# Nanobody substitutions against a pyridoxamine 5'-phosphate oxidase N-terminal domain-containing protein

The target is a pyridoxamine 5'-phosphate oxidase N-terminal domain-containing protein, or possibly one domain of it: MRRNNALMQQRPSERLQKSLDTALQRGTSVVLATVSADGTPSTAFCTWVISTGPQTIALALDSRGTAYRNIASENRLVAIEVLADNLILSVRARASIIKTQLRSVPFPCALVEAAVIDVRDHGVRGVHFSAPHYVFPDGKDHRAEVERSIFEELREIQPGAER

The starting nanobody, numbered sequentially rather than by an antibody scheme, is: EVQLQESGGGLVQAGGSLRLSCAASGSTSSIEFMGWYRQAPGKQREVVAVIDRSGRTNYVDSVKGRFTISRDNAKNTVYLQMNSLKPEDTAVYYCNVLFDDYDLTQEWGKGTLVTVSS

Predicted starting complex, target first:
């Protein structure tokens, strides 16, 4: 009898985990996929996402949004598509709400931790990929300051510390 | 420009209550969020409560159930009702507004001191 224990016993490869950690430094675009209680999938485009440990991702999510509501319900299994230059990673993870309000921003924004289950390479061999980037009109220093504060708060999370 | 005027701070015994007010004047039409931050000695400034244009609220976990934020859009005024005050609530409380723009522009009040004695 052969059971499908390869997925149950495997951890992300050291190479893929290092690629994930490097890609999730600051401002990398991801698509977060969540599922509602009735099974309906939805996606959110996110850039406030950082790797905080070998298998831990922290996200800042608008707590009025669908992604937050889905995670706050019973469907905490999420997928994260990481879109970096020459790197496309698919991450499956289990999400937990760590703080219902970030201390560093004046709008409804929660801190969510994603415990990584697996990482898969979605790149195409021999093909270059250009990641999406926000382009803002002439720069404003306020957004950069707010974003720096958000990332500082995300980095304070110890893996698995507050569930 | 927007100017923010706080009032209502002071000295209060543990278990007591205070109500903070902040009136916004000037170019107020693009204010999306109003809220309160606080900064205790030796600590980082932190958000306490926020409220959007439609009246939806959010609170830092340490004040839930004790503090209530409310907003009067006609007066462009935000309030913070602080009940069951603890010495840990001692801080300078700052009014804050966030504008509806991509740059996340904010304006800050000068702050009002709240001291909770044990």
């Amino acid at each position: 009898m052969r059971r499908n224990n390869a997925l149950m016993q495997q951890r992300p490869s050291e190479r893929l985990q290092k690629s994930l950690d490097t890609a999730l430094q600051r401002g990398t675009s991801v698509v977060l996929a969540t599922v509602s209680a009735d099974g309906t999938p939805s996606t959110a485009f996110c850039t406030w996402v950082i790797s905080t440990g070998p298998q831990t991702i922290a996200l800042a999510l608008d707590s009025r949004g669908t992604a937050y509501r889905n995670i706050a319900s019973e469907n905490r299994l999420v997928a994260i598509e990481v879109l970096a230059d020459n790197l496309i990673l698919s991450v499956r993870a289990r999400a937990s709400i760590i703080k219902t309000q970030l201390r560093s921003v004046p709008f409804p924004c929660a801190l969510v931790e994603a415990a990584v289950i697996d990482v898969r390479d979605h790149g195409v061999r021999g093909v270059h990929f250009s990641a999406p980037h926000y382009v803002f009109p002439d720069g404003k220093d306020h957004r950069a300051e707010v974003e720096r504060s958000i990332f500082e708060e995300l980095r304070e999370i110890q893996p698995g510390a507050e569930r | 420009e927007v100017q923010l005027q706080e009032s209502g701070g002071g000295l209060v015994q543990a278990g007591g209550s205070l109500r903070l007010s902040c009136a916004a004047s000037g170019s107020t039409s693009s204010i999306e969020f109003m809220g309160w931050y606080r900064q205790a000695p030796g600590k980082q400034r932190e958000v306490v409560a926020v409220i959007d244009r439609s009246g939806r609220t959010n609170y830092v976990d340490s004040v839930k159930g004790r503090f209530t934020i409310s907003r009067d859009n006609a007066k462009n005024t935000v309030y913070l009702q602080m009940n069951s005050l603890k010495p840990e609530d001692t801080a300078v409380y700052y009014c804050n507004v966030l504008f509806d723009d991509y740059d996340l522009t904010q304006e800050w009040g000068k702050g009002t001191l709240v001291t909770v004695s044990s």

All structures and changes in binding described here are computed, and none has been checked by measurement.

## CDR3 and the target's helix

What happens when the nanobody's CDR3 takes T105K? Predicted binding is much stronger, and this candidate becomes the working design. Threonine and lysine both rest against the target's helical H142, so the partner is unchanged. Lysine's longer, flexible chain may cover the histidine ring better, though the contacts alone do not explain so large a gain.

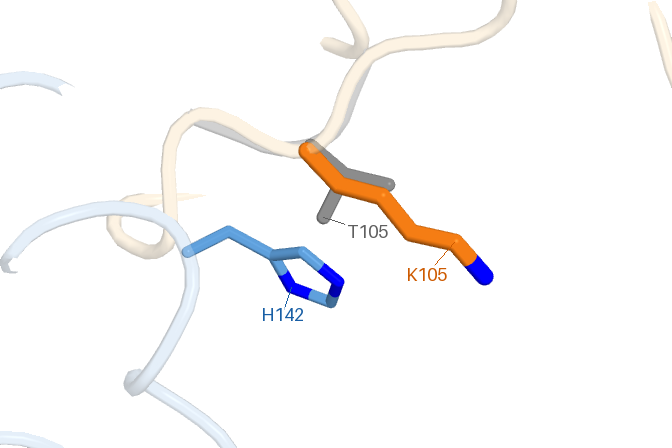
T105K beside the target's H142, with the old side chain gray, the new one orange and target residues blue. Here and below, any dashes link polar atoms that lie close in one sampled model; only those that persist from model to model count as bonds in the text.

How does D103Y, in the same loop, fare? It ranks worse than the working design. The aspartate hydrogen-bonds to the target's H142 and to the backbone from D141 to R143, while its own backbone pairs with that of R143. Tyrosine gives up these bonds and lies against the target's P137 and K140. Aspartate probably caps the start of the helix, where exposed backbone NH groups welcome a small, negatively charged acceptor.

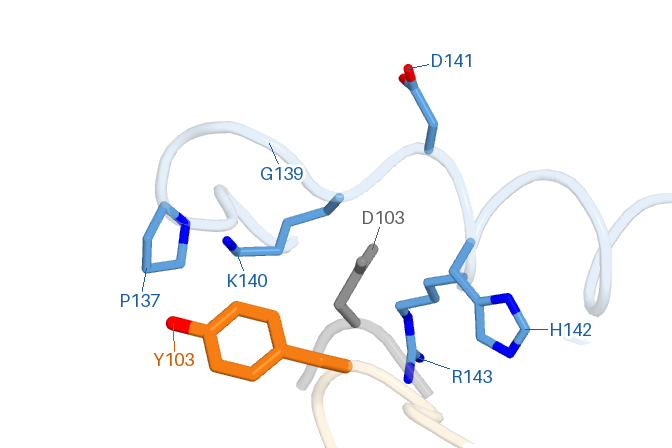
D103Y with the target's P137 and G139 through R143.

What does Q106R in CDR3 do? It is predicted to be very harmful. Arginine touches the target's P106 just as glutamine does, so the contacts leave the drop unexplained. It may be costly to place a charge beside a nonpolar proline with no acidic partner.

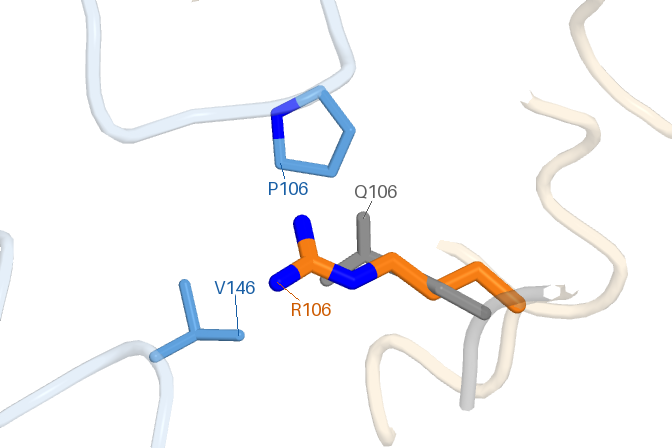
Q106R with the target's P106 and V146.

Can CDR3 accept L104V? This candidate ranks far worse. The leucine sits among the target's F107, R143 and V146, linking a loop to the helix. With valine, the complex cannot be modelled reliably, so its contacts are unknown. A shorter side chain may fail to fill this largely nonpolar site.

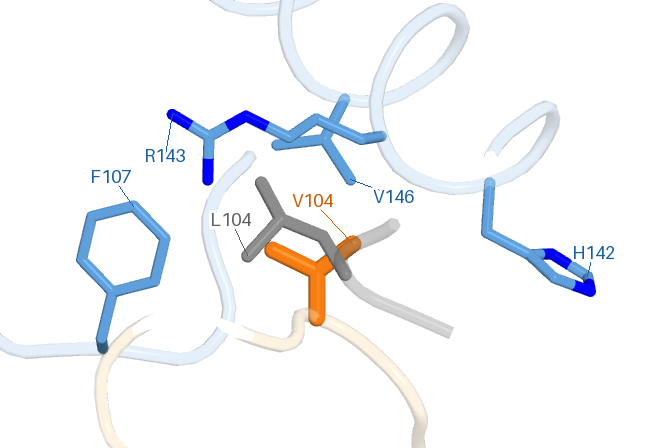
L104V with the target's F107, H142, R143 and V146.

And what of L104I, which keeps leucine's size? Predicted binding is again much weaker. Isoleucine still meets the target's R143 and V146 but trades F107 for P106. Next door, the binder's D103 gains a salt bridge to the target's K140 yet loses its backbone pairing with R143, and the binder's Y102 leaves the target's F136. Valine and isoleucine both branch close to the backbone, which suggests that the loop depends on leucine's shape.

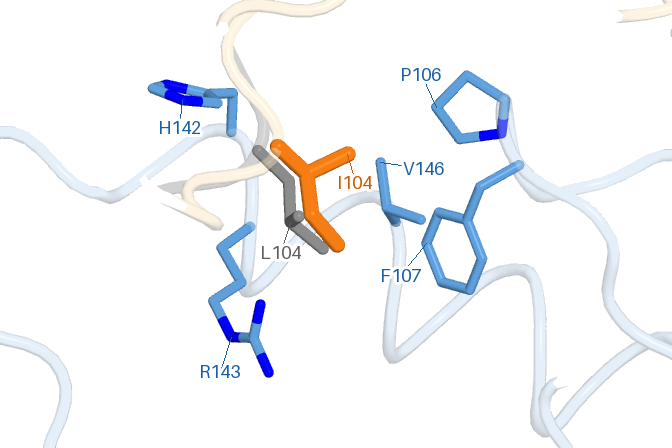
L104I with the target's P106, F107, H142, R143 and V146.

## CDR2 and the target's Q101

Where does the CDR2 substitution N58S rank? It ranks better and joins T105K in the working design. Serine keeps asparagine's hydrogen bond to the target's Q101 and its contact with P108. It drops a bond to the backbone of the target's T100, and the binder's Q44 loses one to the target's R103. The lost bonds cannot explain an improvement, but a smaller polar group may fit here with less strain.

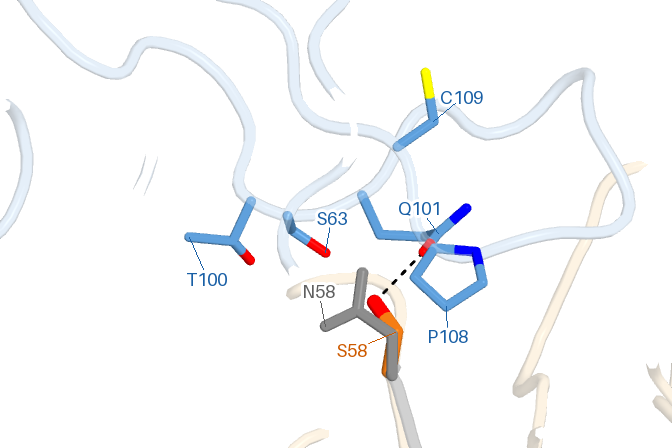
N58S with the target's S63, T100, Q101, P108 and C109.

## CDR3 along H142 and P106

What follows from D103S in CDR3? It is predicted to impair binding. Serine retains the backbone pairing with the target's R143 but none of aspartate's other bonds at the helix start. Among other shifts, the binder's Y102 lets go of the target's P137 and D138, while the binder's D101 forms a salt bridge with the target's R64 and comes near the like-charged D62. With both a large and a small replacement ranking lower, the carboxylate itself seems to matter.

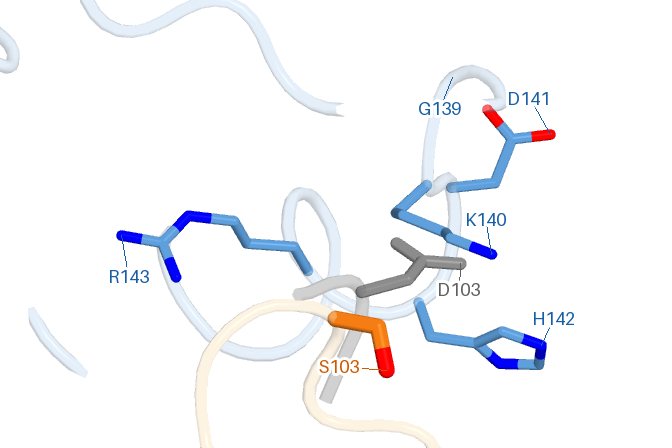
D103S with the target's G139 through R143.

What is the effect of removing a CDR3 side chain with K105G? Predicted binding is far weaker. Glycine hardly reaches the target's H142, and the binder's D103 loses its bond to that residue's backbone, although the binder's Q44 regains its bond to the target's R103. The order of lysine, threonine and glycine is consistent with a need to cover H142, and glycine may also loosen the loop.

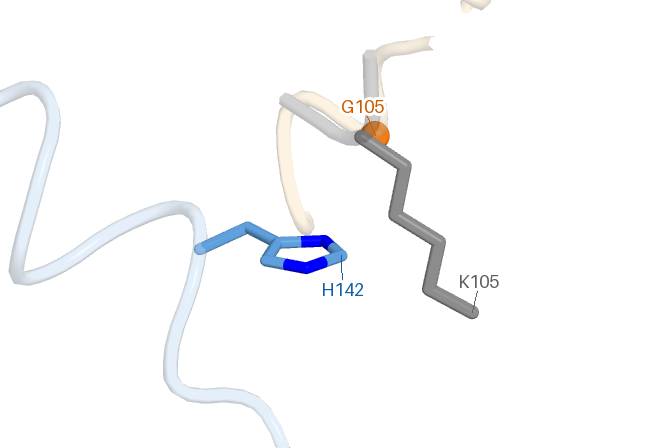
K105G beside the target's H142.

How does the uncharged Q106M compare? It ranks worse, though by less than Q106R did against its own working design. Methionine, like glutamine, lies against the target's P106, and the contacts show no cause for the loss. Charge cannot be the whole story at this CDR3 position; glutamine's neutral amide may be what suits it.

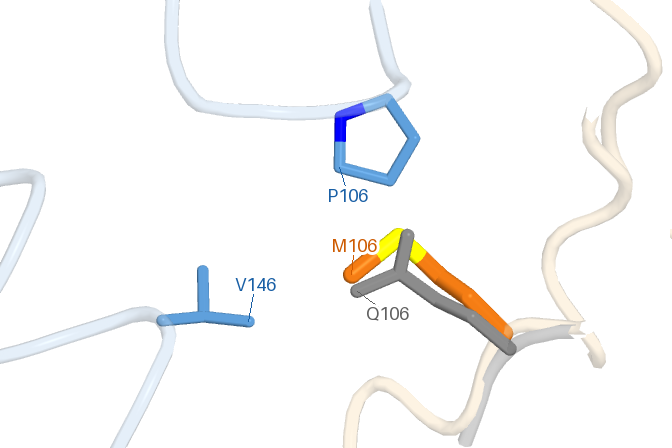
Q106M with the target's P106 and V146.

## CDR1 and CDR2 near the target's R64

What does F33I in CDR1 bring? It is predicted to improve binding and is carried forward with T105K+N58S. Phenylalanine touches the target's R64, F107 and P108, whereas isoleucine touches only F107. Elsewhere, the binder's Y59 and D61 gain hydrogen bonds to the target's T100, while the binder's Y37 loses a bond to the target's V105 and its V50 leaves P106. A smaller hydrophobic group may let the nanobody settle differently along this loop.

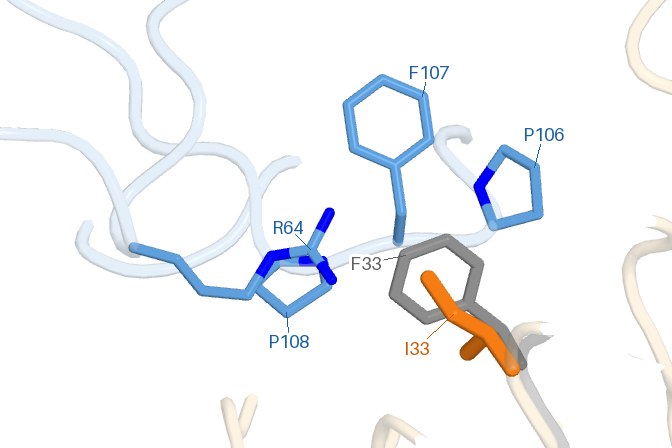
F33I with the target's R64, P106, F107 and P108.

What happens with D52W in CDR2? The candidate ranks far worse. Aspartate forms a salt bridge with the target's R64, and the tryptophan version yields no trustworthy arrangement of the complex. Losing the charge pair and adding a bulky ring could both contribute, and this substitution cannot separate them.

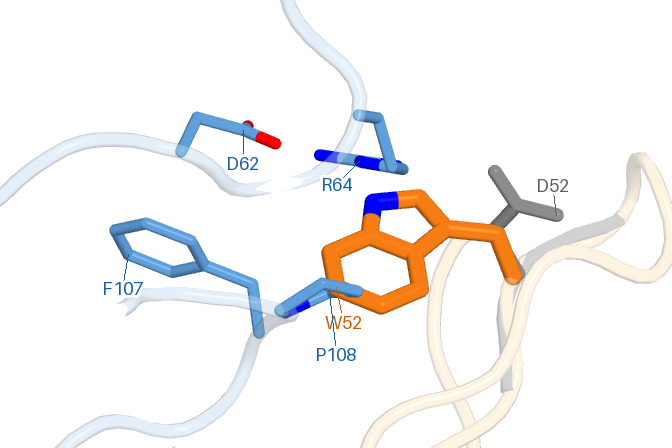
D52W, laid onto the earlier design's pose, with the target's D62, R64, F107 and P108.

## CDR3 and CDR2 against the target's loops

How does CDR3 respond to Y102G? The substitution is predicted to be harmful. Tyrosine lies against the target's F136 and P137 and hydrogen-bonds to the backbone of D138 and G139. Glycine keeps only the bond from its own backbone to the target's R143. The loop apparently suits a side chain offering both a flat ring and a polar tip.

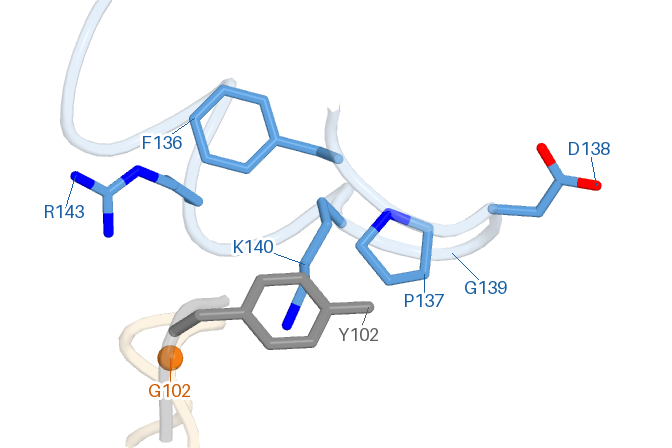
Y102G with the target's F136 through K140 and R143.

Does L98M in CDR3 make a difference? It is predicted to be harmless, ranking about level, and the working design keeps leucine. Both side chains cover the target's P106 and F107, and the binder's D52 adds some packing against the target's R64. This nonpolar patch seems to accept either of these similarly sized hydrophobic residues.

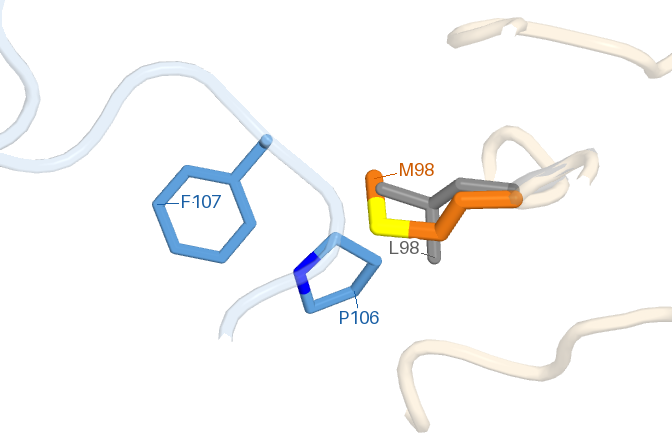
L98M with the target's P106 and F107.

What about Y102R, which puts a long, charged side chain in CDR3? Predicted binding is weaker. Like glycine, arginine keeps just the backbone bond to the target's R143, losing tyrosine's contacts from F136 to G139. It forms no salt bridge with the target's D138. Length and hydrogen-bonding ability alone appear unable to replace the aromatic ring.

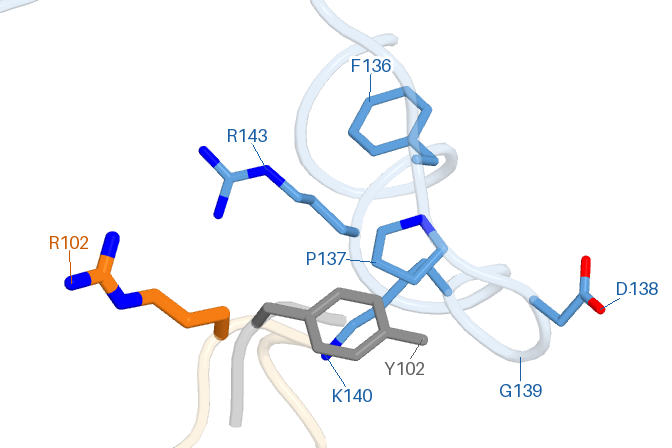
Y102R with the target's F136 through K140 and R143.

What does one extra methyl group do in the CDR2 substitution S58T? It is predicted to impair binding greatly, so serine stays. Threonine still touches the target's P108 but loses the hydrogen bond to Q101, and the binder's Y59 and D61 lose bonds to the target's T100. New bonds from the binder's Y37 and R56 to the backbone of the target's V105 and R64, respectively, do not compensate. Since serine also outranks asparagine, the site probably has little spare room.

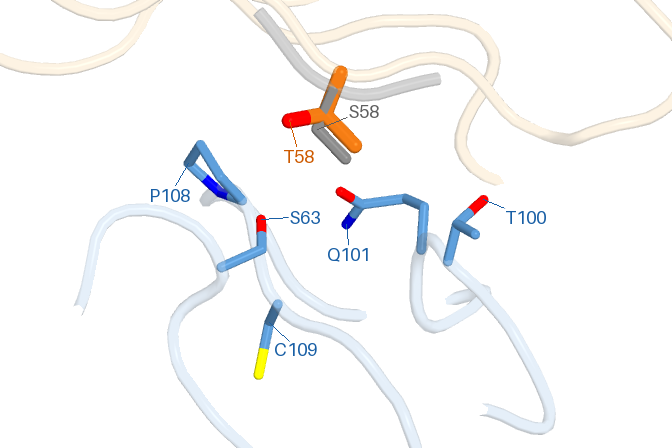
S58T with the target's S63, T100, Q101, P108 and C109.

## What this target wants

The best design carries F33I+N58S+T105K, ranks far better than the start and has a confidently predicted interface: EVQLQESGGGLVQAGGSLRLSCAASGSTSSIEIMGWYRQAPGKQREVVAVIDRSGRTSYVDSVKGRFTISRDNAKNTVYLQMNSLKPEDTAVYYCNVLFDDYDLKQEWGKGTLVTVSS

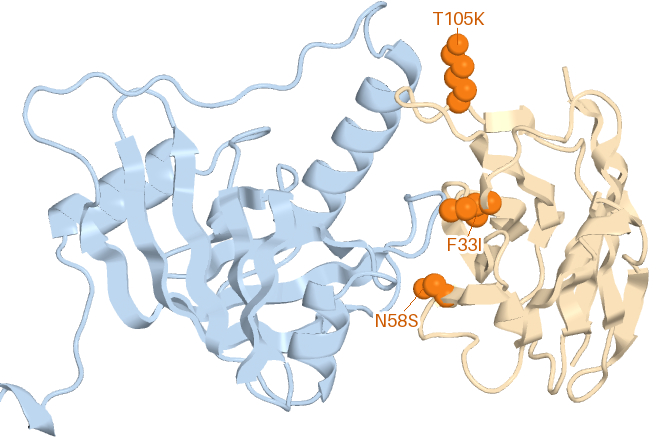
The final complex, with the target pale blue, the binder pale orange and side chains that differ from the start as orange spheres.

Around the target's helix and the loop before it, the predictions favor a specific run of CDR3 side chains. These are tyrosine at 102 against F136 through G139, aspartate at 103 at the helix start, leucine at 104 against R143 and V146, and lysine at 105 over H142.

Along the target's loop from T100 to P108, they favor moderately sized hydrophobic residues, with isoleucine at binder position 33 and leucine or methionine at 98. Small, polar serine does best at 58 and glutamine at 106, while aspartate at 52 pairs with the target's R64. The framework's E46, V47 and D61 also contact the T100 to R103 stretch, but their importance is untested.

The predictions argue against branching near the backbone at binder positions 58 and 104, bulky rings in place of the aspartates at 52 and 103, and serine at 103. They also disfavor glycine at 102 or 105, arginine at 102 or 106, and methionine at 106. Even a substitution as modest as leucine to isoleucine or serine to threonine can carry a large predicted cost.